The target was the fructose-like EIIA component of the Escherichia coli PTS system: MAALTASCIDLNIQGNGAYSVLKQLATIALQNGFITDSHQFLQTLLLREKMHSTGFGSGVAVPHGKSACVKQPFVLFARKAQAIDWKASDGEDVNCWICLGVPQSGEEDQVKIIGTLCRKIIHKEFIHQLQQGDTDQVLALLNQTLSS

The starting binder was a nanobody (VHH): EVQLVESGGGLVQPGGSLTLSCAASGSLASIDIAAWYRQAPGKKRELVAGITSDGQTLYMDSVKGRFTISRDNAKNSVYLQMNSLRAEDTAVYYCTALEDGDPKGDDKDYWGQGTLVTVSS

The predicted pose of the binder on its target:
């Protein structure tokens, strides 16, 4: 998986619901050249959320999907000033999204990356940096986390 | 507005087959996700299968290889073909749909009233 760049980070996304947030994430993925079809990837993310919410706790969700339109594994980050309902397991609204896409063959990478993120999200220092960091700070944090 | 009506439920023996149908009022072409959920007595409602407008599918593990979800936009219908039925498949089955993008980002899930499937000898 290639390292994240500043174009993978958007600290001021908009929208009041899951559809709008996931659409913006798919748009960012398309603009970075990670996917060949933003609507196809949006549908993948929406379908995955229907199985079980990716709101893993402490204001963070990890939308993810495996799709033929994904060229190689990628991670994006988005933050919103006002948190919204994501049906998270701890009942808290979500204002940070770590979005993961993998190719159709990328199941093993998906499981590994999700496992790493789940272990980090229980740490208050990690959450604080995601919620308060500027673009460079968030970028460094995520690249350090995902290189392990 | 989309309204969903399920049909095709009933009593079937273990190993048997049923086809559930979900008729939509309105155009299914505007629906990004259609899905079947089920709820057995005393259990939480769970996703059984979902299908996107471009044909991506998702199945719960226990039904993979036995159930097939499909959609027919010309008939405004979603189907669940259920084969090799088991007693644990007994549940009320609900059709759901998520409409294509509200500009304000609100999600609209539409739900049918459900159809009962009973698998019993």
């Amino acid at each position: 998986m290639a390292a994240l760049t500043a174009s993978c980070i958007d600290l001021n996304i908009q929208g009041n619901g899951a559809y709008s947030v996931l659409k913006q994430l798919a748009t960012i993925a398309l603009q970075n050249g990670f996917i060949t079809d933003s609507h196809q990837f949006l549908q993948t993310l929406l379908l995955r959320e229907k199985m079980h919410s990716t709101g893993f706790g402490s204001g963070v969700a990890v939308p993810h999907g495996k799709s033929a339109c994904v060229k190689q594994p990628f991670v994006l980050f988005a933050r919103k000033a006002q948190a919204i309902d994501w049906k998270a397991s701890d009942g808290e609204d979500v204002n940070c999204w770590i979005c993961l896409g993998v190719p159709q063959s990328g199941e093993e990478d998906q499981v590994k990356i999700i496992g790493t993120l789940c272990r980090k999200i229980i740490h208050k220092e990690f959450i604080h940096q995601l919620q308060q960091g500027d673009t460079d700070q968030v970028l460094a944090l995520l690249n350090q986390t995902l290189s392990s | 507005e989309v309204q969903l009506v399920e049909s095709g439920g009933g009593l079937v023996q273990p190993g048997g087959s049923l086809t559930l149908s979900c008729a939509a009022s309105g155009s299914l072409a505007s629906i990004d996700i259609a899905a079947w959920y089920r709820q057995a007595p005393g259990k939480k409602r769970e996703l059984v299968a979902g299908i996107t407008s471009d044909g991506q599918t998702l199945y719960m593990d226990s039904v993979k290889g036995r159930f097939t979800i499909s959609r027919d936009n010309a008939k405004n219908s979603v189907y669940l073909q259920m084969n090799s039925l088991r007693a644990e498949d007994t549940a009320v089955y609900y059709c759901t749909a998520l409409e294509d993008g509200d500009p304000k980002g609100d999600d609209k899930d539409y739900w049918g009233q459900g159809t009962l499937v009973t698998v019993s000898s």

The site was mostly helical. Target Leu46, Leu47 and Met51 formed a hydrophobic patch between polar His39, Gln40, Gln43 and Thr44 and charged Lys50, with Tyr19 and Lys23 on a neighboring helix. The nanobody began with Ile33, Leu58 and Leu98 on that patch and Asp32, Asp100 and Asp107 around target Tyr19.

Numbering runs sequentially along each chain, not by an antibody scheme. Every structure and effect described here was predicted, with no binding measurements involved.

## Mutant 1: CDR2 and CDR3

The calculation favored Q56E/D107Y over the starting nanobody, making it the parent sequence for further changes. Binder Gln56 had hydrogen-bonded to target Thr44 and the Gln40 backbone. In a shifted pose, Glu56 also reached Ser67, Gln104 and the Ala68 backbone, all able to donate hydrogen bonds to a carboxylate. Binder Tyr107 lay against target Tyr19, giving up the aspartate's bond to that residue's backbone. Either replacement could have supplied the gain.

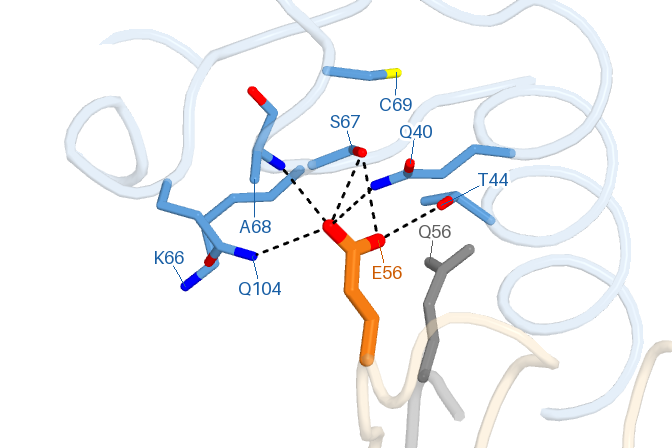
Q56E near target Gln40, Thr44, Ser67 and Gln104, with the old side chain gray, the new one orange and target residues blue. In every panel, a dashed line is a polar contact in that particular model; only those that persist from model to model count as bonds in the text.

## Mutant 2: Along CDR2

T52Y/S53Q/D54N/Y59N was expected to hurt badly. Binder Tyr52 spread across target Gln40, Gln43 and Leu47 and bonded to Thr44, but Gln53 traded serine's hydrogen bonds to target Gln43 for one to His39. Neither new asparagine made much contact, and binder Glu56 lost target Thr44 and Ser67. The larger side chains may have disturbed CDR2's polar network.

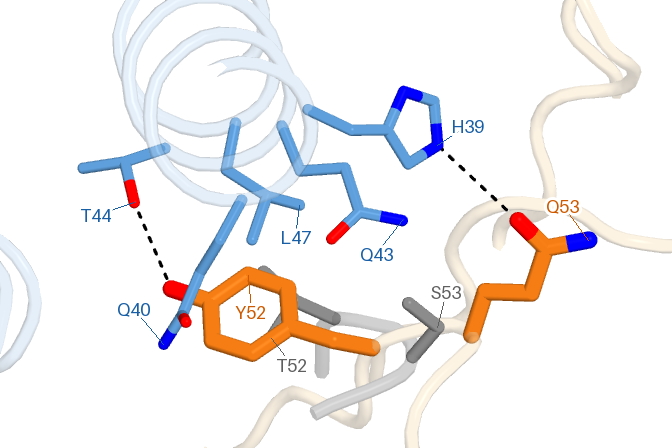
T52Y/S53Q beside target His39, Gln40, Gln43, Thr44 and Leu47.

## Mutant 3: Positions 52, 100 and 105

T52I/D100F/G105D was strongly favored and became the parent sequence. Binder Phe100 gave up aspartate's hydrogen bond to target Tyr19 but covered a wider surface, adding Leu42 and Gln43 to Tyr19 and His39. Where binder Gly105 had only grazed the target, Asp105 rested on Ser20 and formed a salt bridge with Lys23. Binder Ile52 met target Gln43 as threonine had. Broader packing and a complementary charge were both plausible contributors.

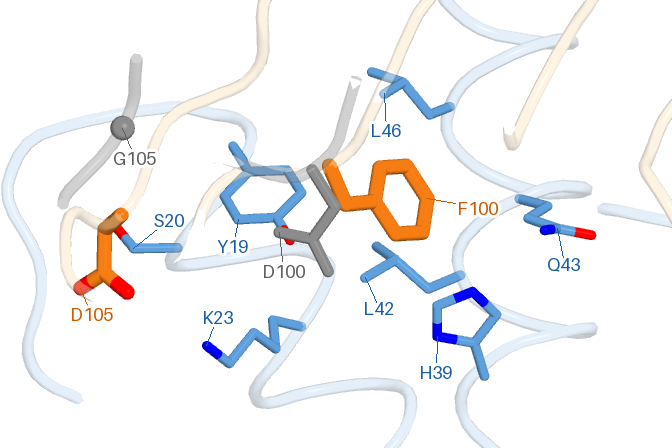
D100F/G105D with target Tyr19, Ser20, Lys23, His39 and Leu42.

## Mutant 4: Two reversions and a glutamate

I52T/E56Q/F100E made little predicted difference, so the parent sequence stayed. The pose shifted, with binder Thr52 hydrogen-bonding to target Gln43 and binder Gln56 returning to its original partners. Binder Glu100 kept contact with target Tyr19 and paired with Lys23, a salt bridge that may have offset the loss of the ring's packing.

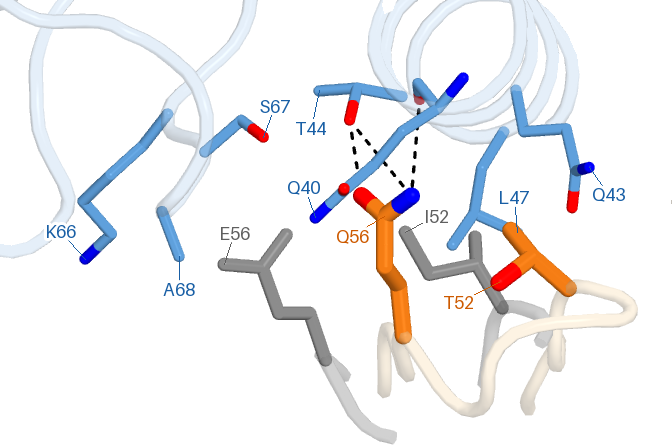
I52T/E56Q among target Gln40, Gln43, Thr44, Leu47 and Ser67.

## Mutant 5: Larger side chains in CDR3

The calculation strongly disfavored G101Y/D105L. In the parent sequence, binder Gly101 had only brushed target Tyr19, while Asp105 paired with target Lys23, something leucine cannot do. The mutant could not be placed reliably on the target, so the lost charge was only a possible explanation.

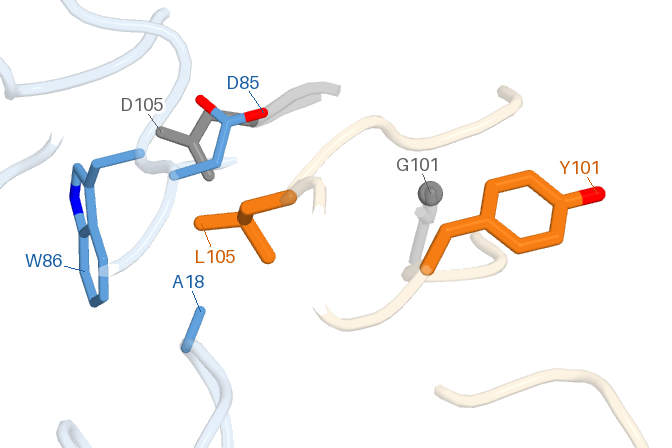
G101Y/D105L near target Ala18, Asp85 and Trp86, with the old binder laid onto the new pose.

## Mutant 6: Two reversions alone

I52T/E56Q was essentially neutral and was not kept. Binder Thr52 still leaned on target Gln43, while Gln56 retained only the bond to target Gln104. The glutamate's wider network therefore seemed dispensable here. This mutant differed from mutant 4 only at position 100, suggesting that phenylalanine and glutamate served about equally in that background.

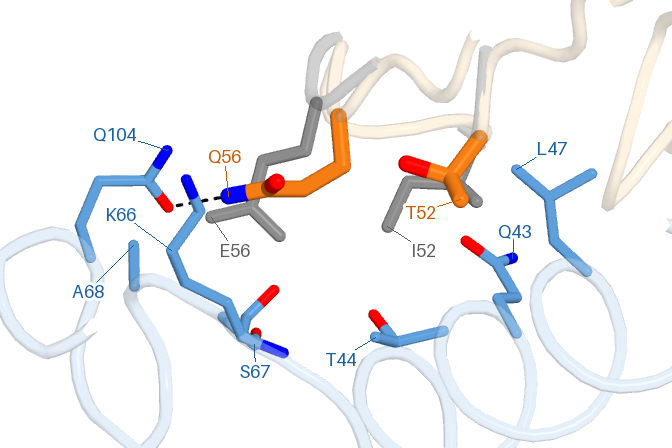
I52T/E56Q with target Gln43, Thr44, Ser67 and Gln104.

## Mutant 7: Positions 53, 56 and 105

S53R/E56Q/D105P was expected to hurt greatly, and no trustworthy pose emerged. It removed the binder serine that bonded to target Gln43 and the aspartate that paired with target Lys23. Since Gln56 had been tolerated before, suspicion fell on the bulky arginine or the backbone-constraining proline, though neither was tested alone.

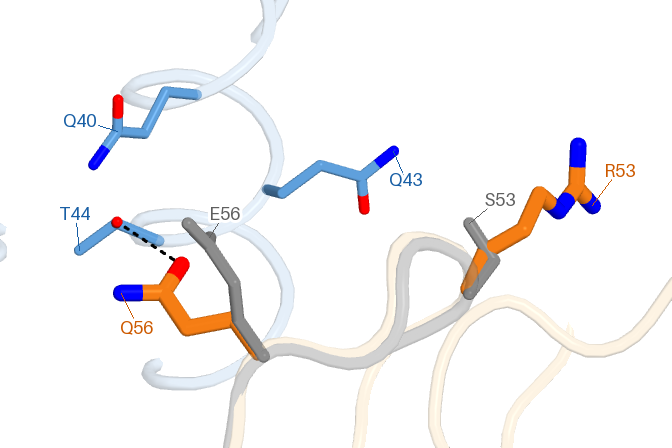
S53R/E56Q near target Gln40, Gln43 and Thr44, with the old binder superimposed on the new pose.

## Mutant 8: Across the three loops

D32L/D54H/F100W/Y107L was disfavored. Binder Leu32 could not reproduce aspartate's hydrogen bonds to target His39 and Gln43, and Leu107 lost tyrosine's contact with target Lys50. Despite its size, binder Trp100 covered only target Tyr19 and His39. Binder His54 exchanged a bond to target Gln40 for bonds to Asp37 and Gln43, apparently too little to compensate.

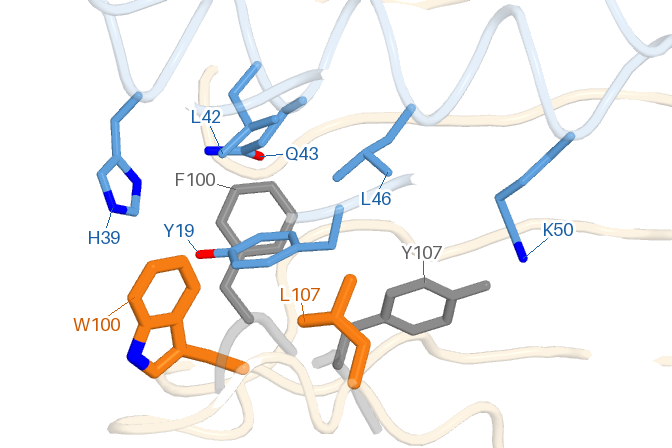
F100W/Y107L beside target Tyr19, His39, Leu46 and Lys50.

## Mutant 9: Positions 33, 100 and 107

For I33V/F100W/Y107Q, the calculation was strongly unfavorable. The shorter binder Val33 no longer reached target Leu46, and Gln107 lost target Tyr19 while only skimming Leu46 and Lys50. Binder Trp100 touched target Tyr19 and Leu46 but left His39, Leu42 and Gln43. Thinner packing probably contributed, as might the loss of binder Asp32's bonds to target Gln43.

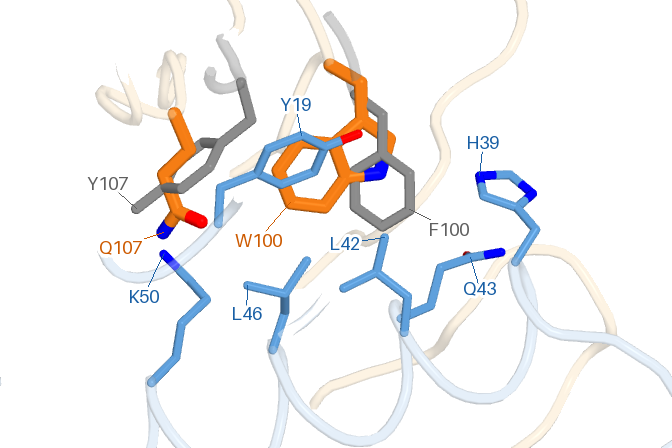
F100W/Y107Q with target Tyr19, His39, Leu42, Leu46 and Lys50.

## Mutant 10: Position 108

K108V was expected to help slightly and was carried forward. Neither lysine nor valine at this binder position touched the target consistently, so the contacts did not explain the gain.

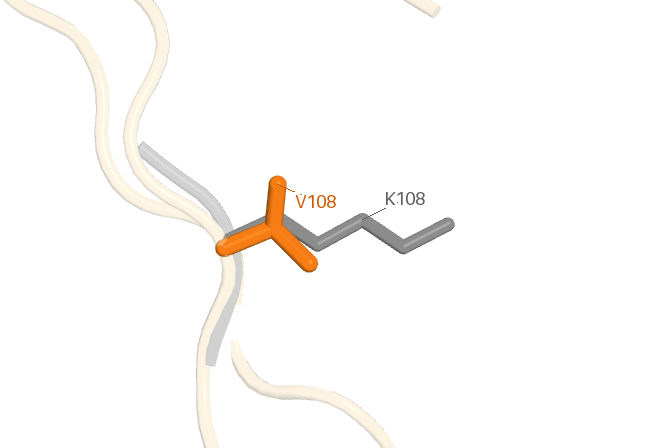
K108V, with no target residue close enough to be drawn.

## Mutant 11: An isoleucine and two glutamates

L28I/D102E/P103E left the prediction about level and was set aside. All three binder positions made marginal contact at most, before and after. Elsewhere, binder Leu98 gained contact with target Lys50, while Asp105 lost its salt bridge to target Lys23. That bridge could evidently disappear without a net penalty in this more acidic loop.

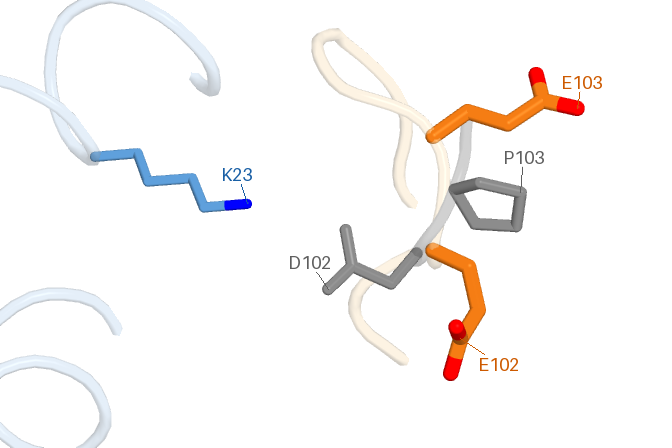
D102E/P103E near target Lys23.

## Mutant 12: Position 105

On its own, the reversion D105G was expected to hurt. Glycine lost the salt bridge to target Lys23 and scarcely met Tyr19 and Ser20. Farther away, binder Asp32 and Asp54 lost bonds to target Gln43 and Gln40, respectively. This isolated Asp105 as useful, although mutant 11 suggested that its value went beyond one salt bridge, perhaps to steadying the wider interface.

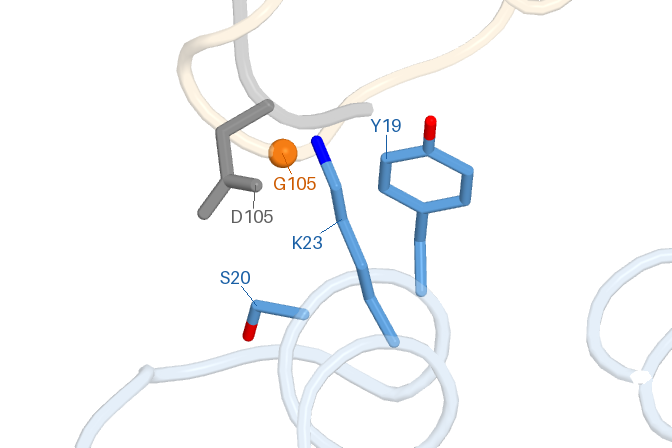
D105G beside target Tyr19, Ser20 and Lys23.

## Mutant 13: CDR1 and CDR3

A34L/L98T/G101R/D102E was favored and became the parent sequence. Binder Leu98 had rested on target Leu46, whereas Thr98 met Lys50, which binder Tyr107 now released. Binder Leu34 and Arg101 made no lasting target contact, and Glu102 only a glancing one. The contacts offered no clear reason for the gain, and no single replacement could be credited.

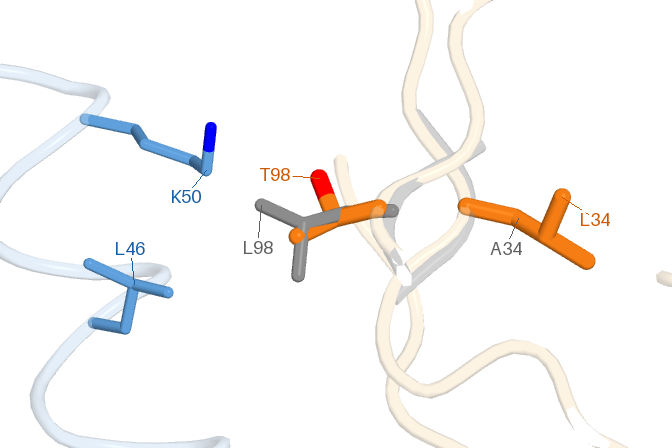
A34L/L98T with target Leu46 and Lys50.

## Mutant 14: Amides and a histidine

The calculation disfavored D32N/I52H/D54Q/T98Q. Binder Asn32 kept a bond to target Gln43 but lost His39, Gln54 lost the bond to target Gln40, and Gln98 stayed on target Lys50. Binder His52 reached target Thr44 and Leu47, while neighboring Ser53 lost its bonds to target Gln43. As in mutant 2, a ring at position 52 coincided with a disrupted polar network.

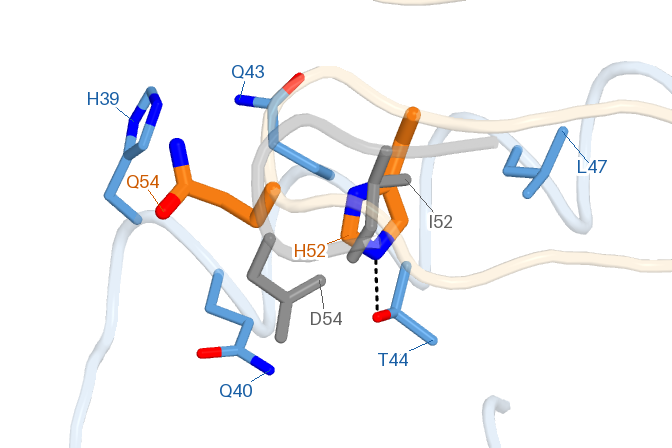
I52H/D54Q among target His39, Gln40, Gln43, Thr44 and Leu47.

## Mutant 15: Position 54

D54N was expected neither to help nor to hurt, and the parent sequence kept its aspartate. Both side chains lay against target Gln40 and hydrogen-bonded to it, suggesting that this contact did not need a negative charge.

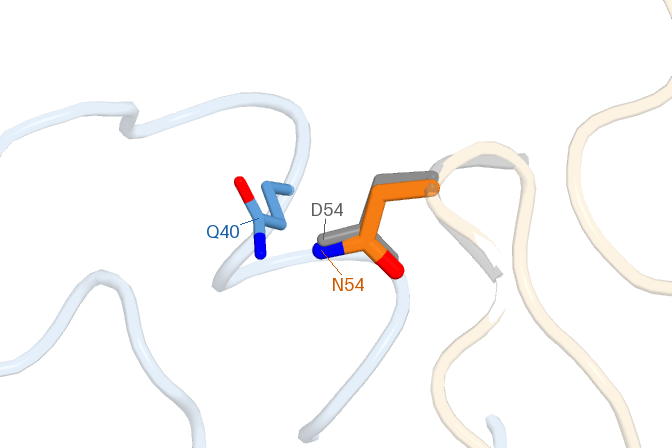
D54N beside target Gln40.

## Mutant 16: Positions 32, 58 and 107

D32S/L58A/Y107M was heavily disfavored. Binder Ser32 lost the hydrogen bonds to target His39 and Gln43. Binder Ala58 still touched target Leu47 and Met51 but fell short of Arg48, and binder Met107 kept target Leu46 but lost Tyr19. Trimming contacts in all three loops probably added up.

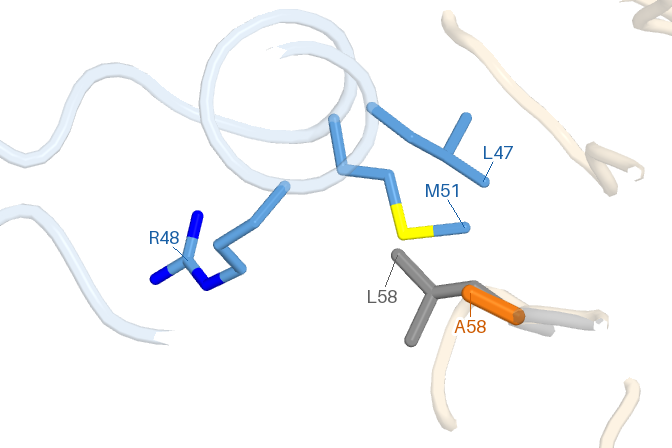
L58A with target Leu47, Arg48 and Met51.

## What the predictions favored

The best design was mutant 13: EVQLVESGGGLVQPGGSLTLSCAASGSLASIDILAWYRQAPGKKRELVAGIISDGETLYMDSVKGRFTISRDNAKNSVYLQMNSLRAEDTAVYYCTATEFREPKDDYVDYWGQGTLVTVSS

It carried A34L/T52I/Q56E/L98T/D100F/G101R/D102E/G105D/D107Y/K108V and was strongly favored over the start, with a confidently predicted interface.

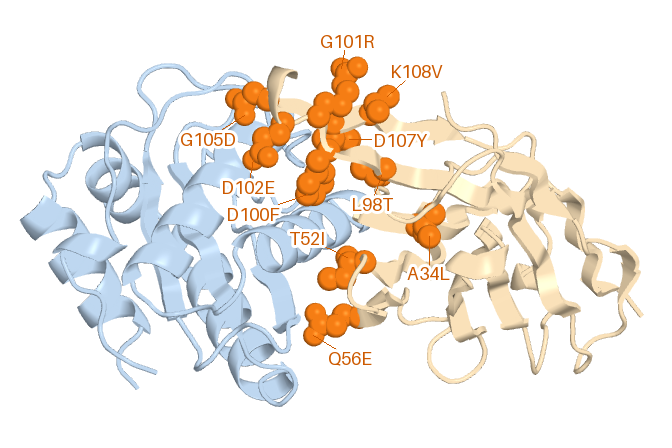
The final complex, with the target pale blue, the binder pale orange and side chains that differ from the start as orange spheres.

The predictions favored a binder with hydrophobic side chains over the target's Leu46, Leu47 and Met51, supplied here by binder Ile33 and Leu58 and framework Leu47 and Met60. Beside them, short polar groups at binder Asp32, Ser53 and Asp54 bonded to the target's His39, Gln40 and Gln43 cluster. Binder Phe100 and Tyr107 met target Tyr19, while Asp105 and Asp109 complemented target Lys23 and Lys50. Of these, Asp105 had the most direct support.

There was room for asparagine at binder position 54, and for Thr52 and Gln56 together, with or without Glu100. The calculation argued against removing Asp105. It also disfavored mutants with a ring at 52, a long side chain at 53, tryptophan at 100, smaller residues at 33 or 58, or replacements of Asp32 or Tyr107, although each of those warnings came from several changes made together.